Mutating a nanobody against the transcription factor ETC1

The target is the MYB-like transcription factor ETC1 from flowering plants: MAESEYSSNENASIDSDSIEDQSKQDLELQFSEDEETLVIRMFNLVGERWGLIAGRIPGRTAEEIEKYWNTRYSTSQ

The starting binder is a nanobody, numbered sequentially along its chain: DVQLVESGGGSVQAGGSLRLSCAASGRTLSILLRAWFRQAPGKEREFVVAIDTEDGNTSYADSVKGRFTISVDNAKDTVYLQMNSLKPEDTAVYYCAALAYLSDSYDLGNYWGLGTQVTVSS

Co-folded model of the target and the binder:
Amino acid sequence: MAESEYSSNENASIDSDSIEDQSKQDLELQFSEDEETLVIRMFNLVGERWGLIAGRIPGRTAEEIEKYWNTRYSTSQ
Amino acid sequence: DVQLVESGGGSVQAGGSLRLSCAASGRTLSILLRAWFRQAPGKEREFVVAIDTEDGNTSYADSVKGRFTISVDNAKDTVYLQMNSLKPEDTAVYYCAALAYLSDSYDLGNYWGLGTQVTVSS
């Protein structure tokens, strides 16, 4: 039952390449709670009109908002 | 609370024009977006156009681009939809919508009118 007890996790190497790519993606996709709420509310009204949504979120581009949405709400299936 | 009232609907022949109005009233802190939607019988409500009330940026559905024009009169809190070159496919109930902050709760909400009928005969 305690398969994940110890040695495999402790000896698992966390490579800098993988961590750096993840950190870069997380940094680009981090939205504040206020920004997230605004994106959700605007999307519920206007859909995938990312340019219109971006106009209300200072410092964010339409591409960043689309990437945020797709990463957070898209399904892989 | 925000109340939206549409007017200007009616019947026209294909190729004709109509201008819809939507007046906003009530106690809001700010209205961020004004939009028009439409719903034909048996179909889902579809987006027509939206405008950002601060910078005037607009986004139109492809099916109406070049024929419909949205405009805003901020002094009257009214948005207009000029519909030209109307087609039978434009027949629908048209709904005005807004994204706004409420004065009482400061919550961001979507608000809808009751709709106005547009009928385009061939």

All structures and binding outcomes here are computed predictions rather than measurements.

Is D52->P, in the binder's CDR2 loop, expected to enhance or reduce affinity? It is expected to reduce it. The aspartate lies against the target's R56 and forms a salt bridge with it, whereas the proline mutant cannot be placed on the target with confidence. Proline both removes the charge and restricts the backbone, so either could be responsible. The starting design remains the parent sequence, on which the next mutant is built.

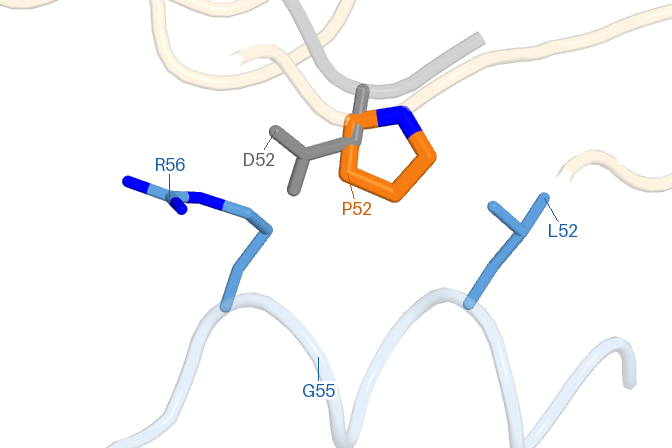
D52->P near target L52, G55 and R56, with the old side chain in gray, the new one in orange and target residues in blue. The close-ups each come from a single predicted structure, whose polar contacts are dashed; the text goes by what most predictions agree on, which may be fewer bonds.

Would E54->W, also in CDR2, hurt how this binder sticks to the target? Yes, it is predicted to hurt. The glutamate makes a second salt bridge to the target's R56, and with tryptophan there is no reliable model of the complex. A bulky, uncharged ring probably suits this spot less well than an acid does. The mutation is dropped.

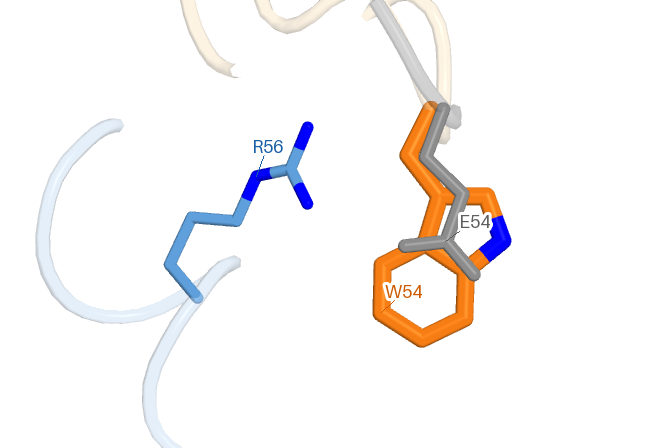
E54->W beside target R56.

In which direction does L108->P, in CDR3, move predicted binding? Upward: it improves. The leucine rests on the target's L38 and R41, and its backbone hydrogen bonds to R41. Proline keeps only the packing on R41, but the binder's D107 gains a salt bridge to that arginine, and its N110 settles against target L45. The benefit may therefore come from how proline positions its neighbors. This mutant becomes the parent sequence.

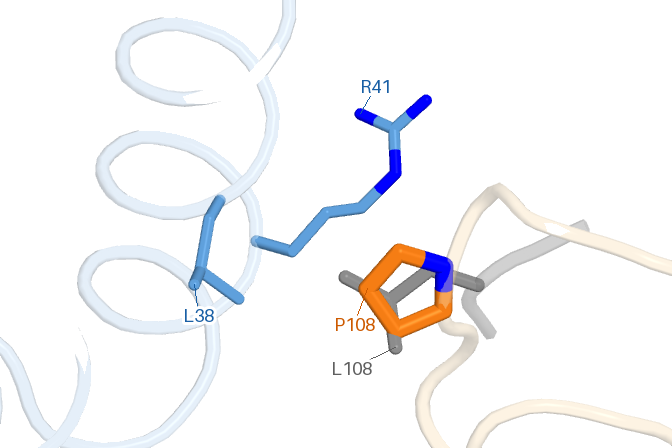
L108->P with target L38 and R41.

Is G109->D, next along CDR3, predicted to improve on the parent sequence? No, the two are roughly equal. The glycine has no lasting contact with the target, and the aspartate only grazes target R41. The binder's N110 gains a hydrogen bond to the R41 backbone, but its D107 loses the salt bridge and its S59 stops packing on target R49. These changes may cancel out, and glycine stays.

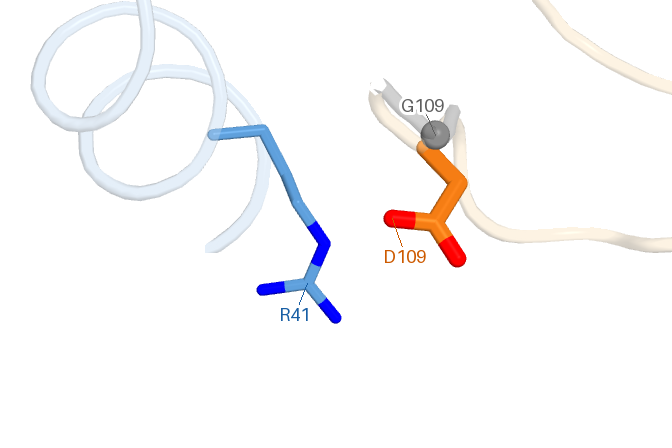
G109->D near target R41.

Might the E54->D mutant be expected to bind more poorly? No, binding should be similar. In the current parent sequence, the binder's E54 only brushes the target's R56, and aspartate does the same. Shortening the side chain while keeping its charge seems to matter little at so loose a contact. Glutamate is retained.

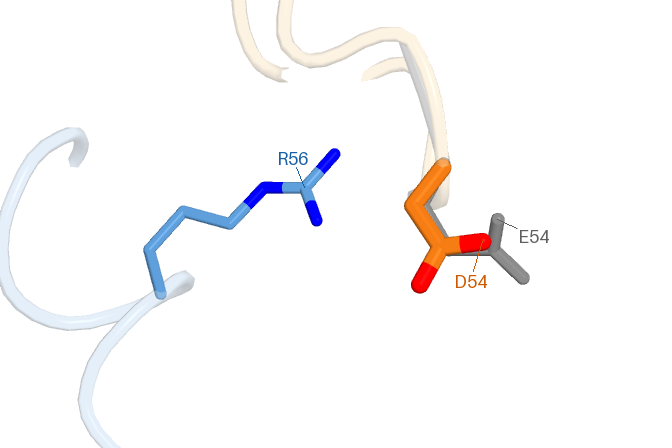
E54->D beside target R56.

Should we expect S59->Y, in CDR2, to raise or lower affinity? It is expected to lower it sharply. The small serine sits against the target's R49, a loop residue, and hydrogen bonds to it. With tyrosine, no convincing binding arrangement emerges. Both residues carry a hydroxyl, but tyrosine holds it at the far end of a large ring, for which there is probably no room. The parent sequence is unchanged.

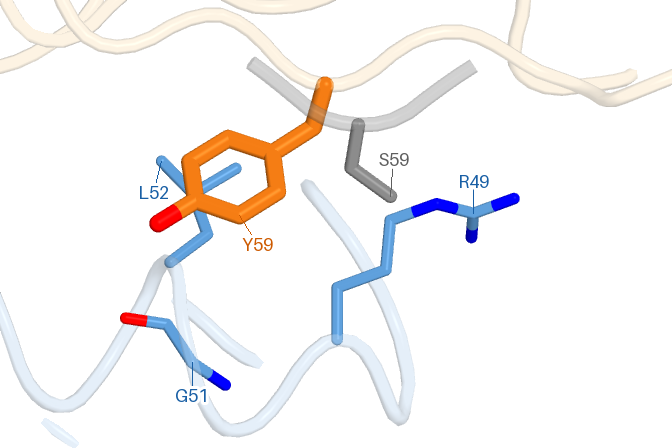
S59->Y among target R49, G51 and L52.

Would D52->G weaken the binder's hold on the target? No, the prediction shows no real effect. Glycine gives up the salt bridge to target R56 and barely reaches that residue or target L52. The binder's L32 also loses its contacts with R56, and its N110 leaves target L45. However, binder D55 now forms a salt bridge to R56, and binder L33 packs against it. A nearby acid apparently stands in for the missing one. The mutation is not kept.

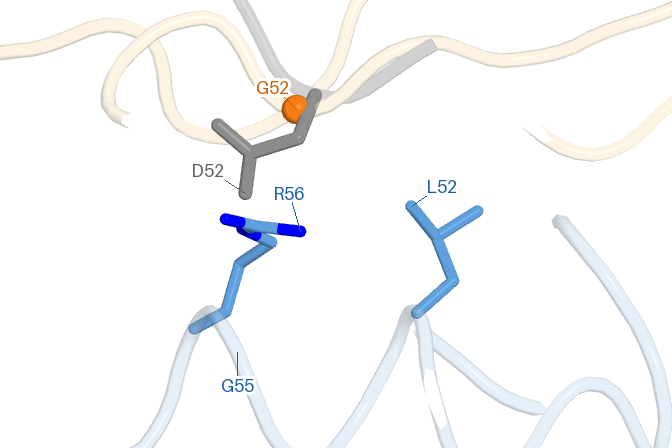
D52->G near target L52, G55 and R56.

Which way does predicted binding shift with D55->S, in CDR2? Neither way. In the parent sequence, the binder's D55 has no persistent contact with the target, and serine makes none either. With D52 in place to pair with target R56, this extra charge seems dispensable. The parent sequence stands.

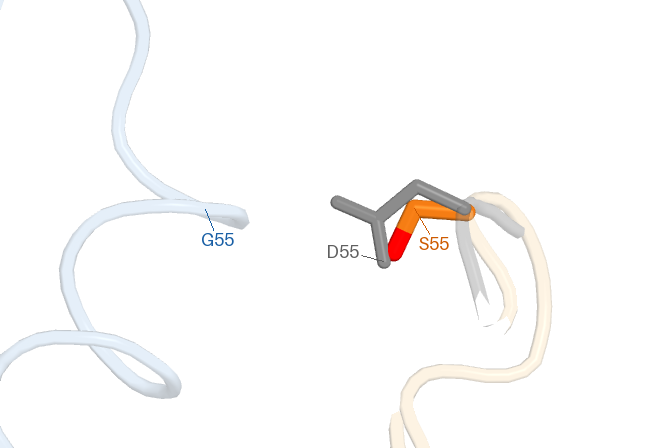
D55->S near target G55.

Is the P108->Y mutant predicted to be an improvement on the parent sequence? Yes, an improvement. Proline packs only against the target's R41, while tyrosine spreads across T37, L38 and R41 on the same helix. A broad aromatic ring can cover both a leucine and the nonpolar stem of an arginine, which plausibly outweighs the packing that binder L33 and N110 lose on target L45. Tyrosine is carried forward in the new parent sequence.

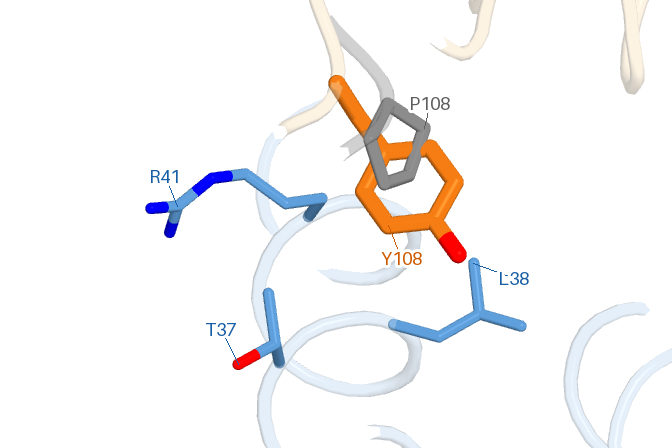
P108->Y with target T37, L38 and R41.

Might L33->I, in CDR1, be expected to bind the target more poorly? Yes, poorer binding is expected. The leucine touches the target's M42 and L52, which lie on different helices. Isoleucine keeps M42 but trades L52 for L45. The two side chains are equally large and similarly hydrophobic, so shape is the likely difference: isoleucine branches closer to the backbone and may not span the helices as well. Leucine stays.

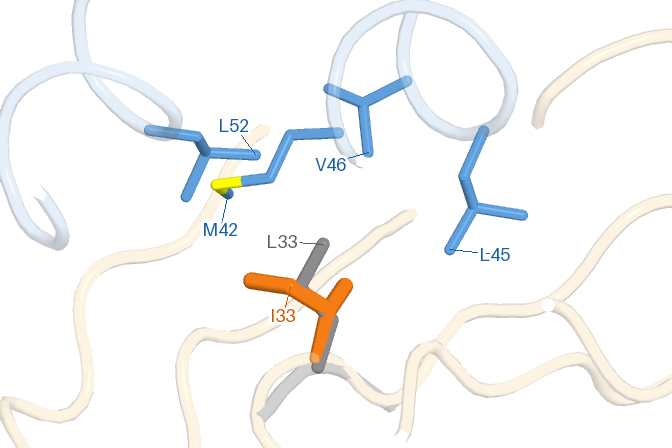
L33->I among target M42, L45, V46 and L52.

Is A98->V, at the base of CDR3, expected to be affinity-enhancing or affinity-reducing? It is expected to be reducing. Alanine and valine both make only glancing contact with the target's L45, so the contacts do not explain the decline. The larger side chain might crowd the binder's own structure. The mutation is discarded.

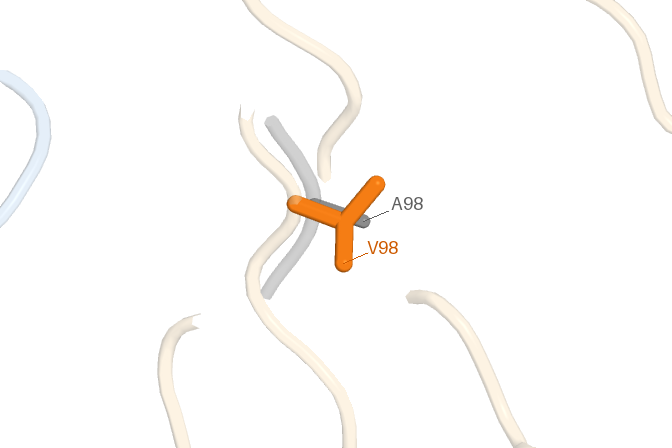
A98->V, with no target residue close enough to be drawn.

Would D107->Y, in CDR3, hurt binding? Yes, it is predicted to hurt a great deal. The aspartate forms a salt bridge with the target's R41, which tyrosine hardly reaches. The binder's N57 also loses a hydrogen bond to the backbone of target G51, although its L33 regains target L45. Charge pairing appears to be what this position contributes, and a ring cannot supply it. Aspartate is retained.

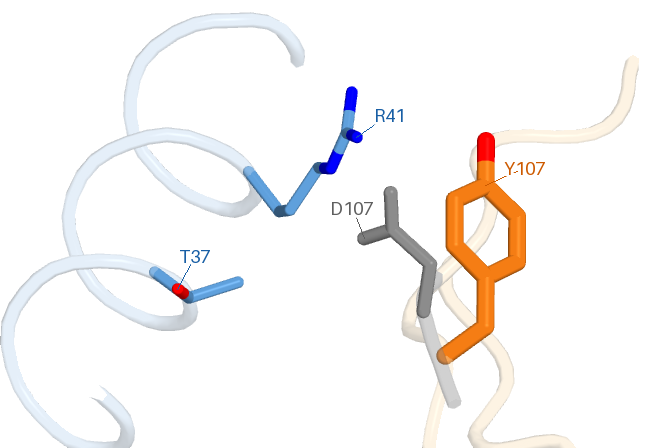
D107->Y near target T37 and R41.

For N110->I, in CDR3, what is the direction of any predicted change in binding? There is essentially none. The asparagine just skims the target's L45, whereas isoleucine packs against N44 and L45, and binder L33 returns to L45 too. The contacts alone do not show why this extra hydrophobic packing brings no gain. The parent sequence keeps its asparagine.

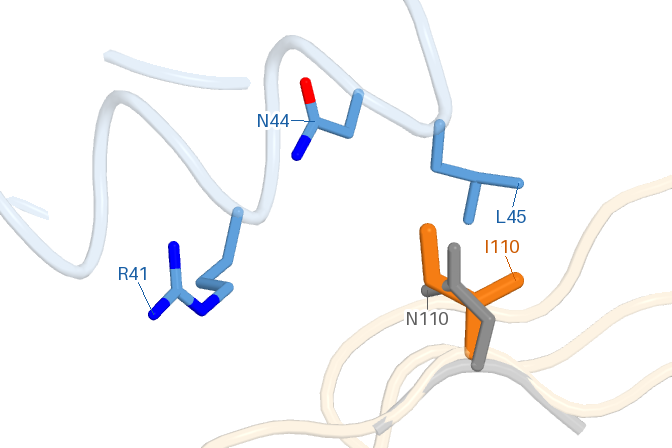
N110->I with target R41, N44 and L45.

Does the prediction put A98->F ahead of the parent sequence? No, it is a large step backward. Alanine scarcely meets the target's L45, and the phenylalanine mutant has no dependable placement on the target. Since valine also fares worse here, the position seems to have little spare room, and a ring may displace the surrounding binder residues. Alanine stays.

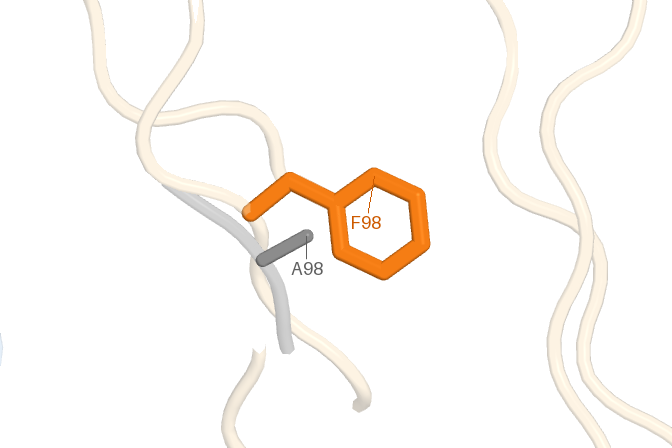
A98->F, with no target residue near enough to be shown.

Should the Y108->S mutant be expected to bind less well? Yes, much poorer binding is expected. Serine still packs on the target's R41 and hydrogen bonds to it through both side chain and backbone, while binder L33 picks up target L45. But the tyrosine's coverage of target T37 and L38 is gone. Leucine, proline and tyrosine all offer nonpolar surface here, which seems to count for more than added hydrogen bonds. The mutation is rejected.

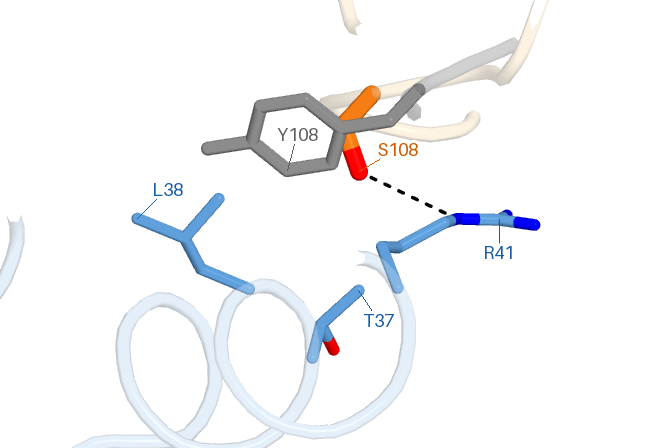
Y108->S with target T37, L38 and R41.

Is A50->Y, at the start of CDR2, expected to strengthen or weaken binding? It is expected to weaken it severely. The alanine lightly touches the target's V46 and L52, and the tyrosine mutant yields no trustworthy complex. A light contact need not mean an empty pocket: the target may sit too close for a ring to fit. The parent sequence is kept.

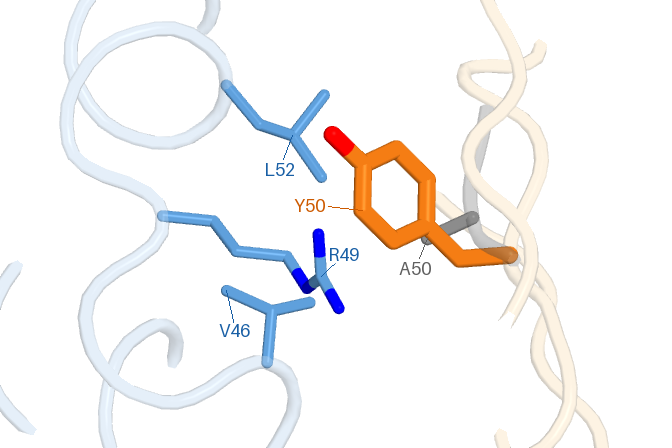
A50->Y near target V46, R49 and L52.

Would L32->E, in CDR1, loosen the binder's grip? Yes, it is predicted to do so markedly. The leucine packs against the target's R56 and hydrogen bonds to it through its backbone. Glutamate replaces both contacts with a salt bridge. Meanwhile, binder T53 loses its hydrogen bond to R56, and binder N57 lets go of target G51 and L52. New contacts from binder L33 to target V46 and from the binder's Y108 backbone to target R41 evidently do not compensate. Another acid may disrupt the arrangement around an arginine that already has partners. Leucine stays.

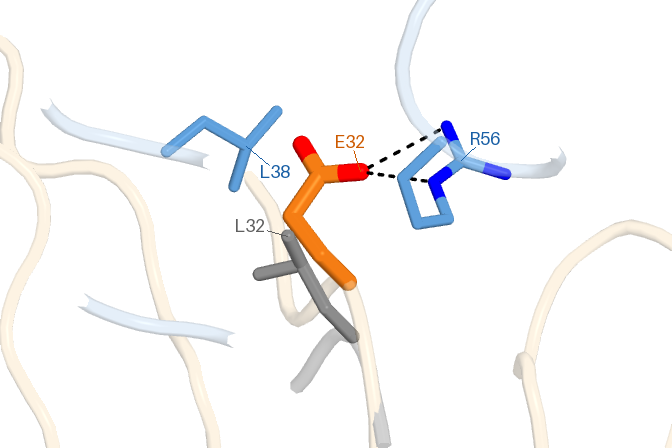
L32->E with target L38 and R56.

Does D52->N move predicted binding up or down? Down, and steeply. Asparagine still packs against the target's R56 and hydrogen bonds to it and to the backbone of target L52, but the salt bridge is gone, and binder N57 stops packing on that leucine. Glycine, tried in an earlier parent sequence, is tolerated with binder D55 taking over the salt bridge. No such replacement appears here, which suggests that R56 needs a well-placed acid in this part of the loop. The mutation is dropped.

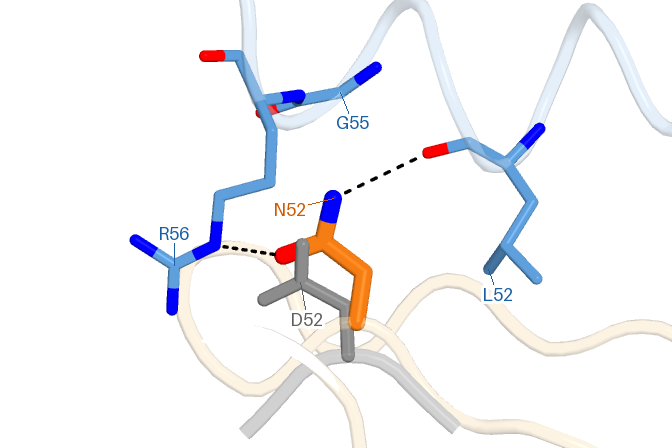
D52->N near target L52, G55 and R56.

The best design overall differs from the start only by L108->Y, reached by way of proline. It is predicted to bind far better than the starting design, with moderate confidence in the modelled interface.

Its sequence is: DVQLVESGGGSVQAGGSLRLSCAASGRTLSILLRAWFRQAPGKEREFVVAIDTEDGNTSYADSVKGRFTISVDNAKDTVYLQMNSLKPEDTAVYYCAALAYLSDSYDYGNYWGLGTQVTVSS

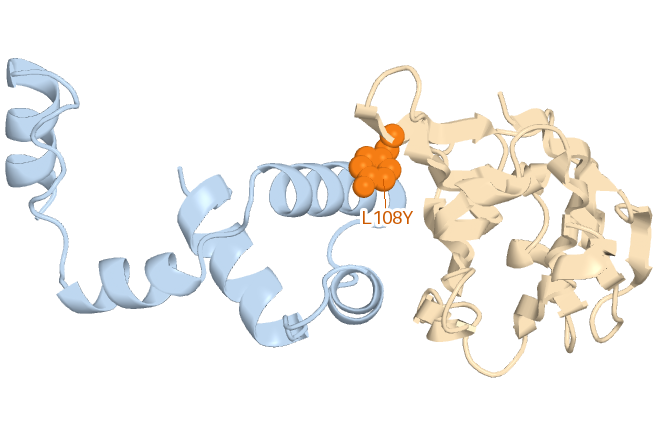
The final complex, with the target in pale blue, the binder in pale orange and the changed side chain, Y108, as orange spheres.

What, then, does ETC1 want from a binder? The predictions favor hydrophobic cover for its helices and carefully placed partners for its arginines. Around target T37, L38 and R41, they favor a broad ring at binder position 108 and an acid at 107. Target R56 is best met by the binder's acidic D52, supported by an acid at 54, a hydrogen bond from T53 and nonpolar packing from L32. Target R49 suits a small hydrogen-bonding side chain such as binder S59.

In the middle of the interface, the predictions favor leucine at binder position 33, reaching target M42 and L52. Binder L99 lies on target R41 and M42, N57 meets target G51 and L52, and the framework residues F37, F47 and W112 cover target L45, V46 and R49, although none of these five binder positions is tested by mutation.

The predictions disfavor enlarging binder A50, S59 or A98, putting rings in place of the acids at 54 and 107, and using proline or asparagine at 52. They also argue against giving up nonpolar packing at 32 or 108 for a new salt bridge or hydrogen bond. The changes tried at 55, 109 and 110 make little predicted difference, a reminder that an added contact does not always make a better design.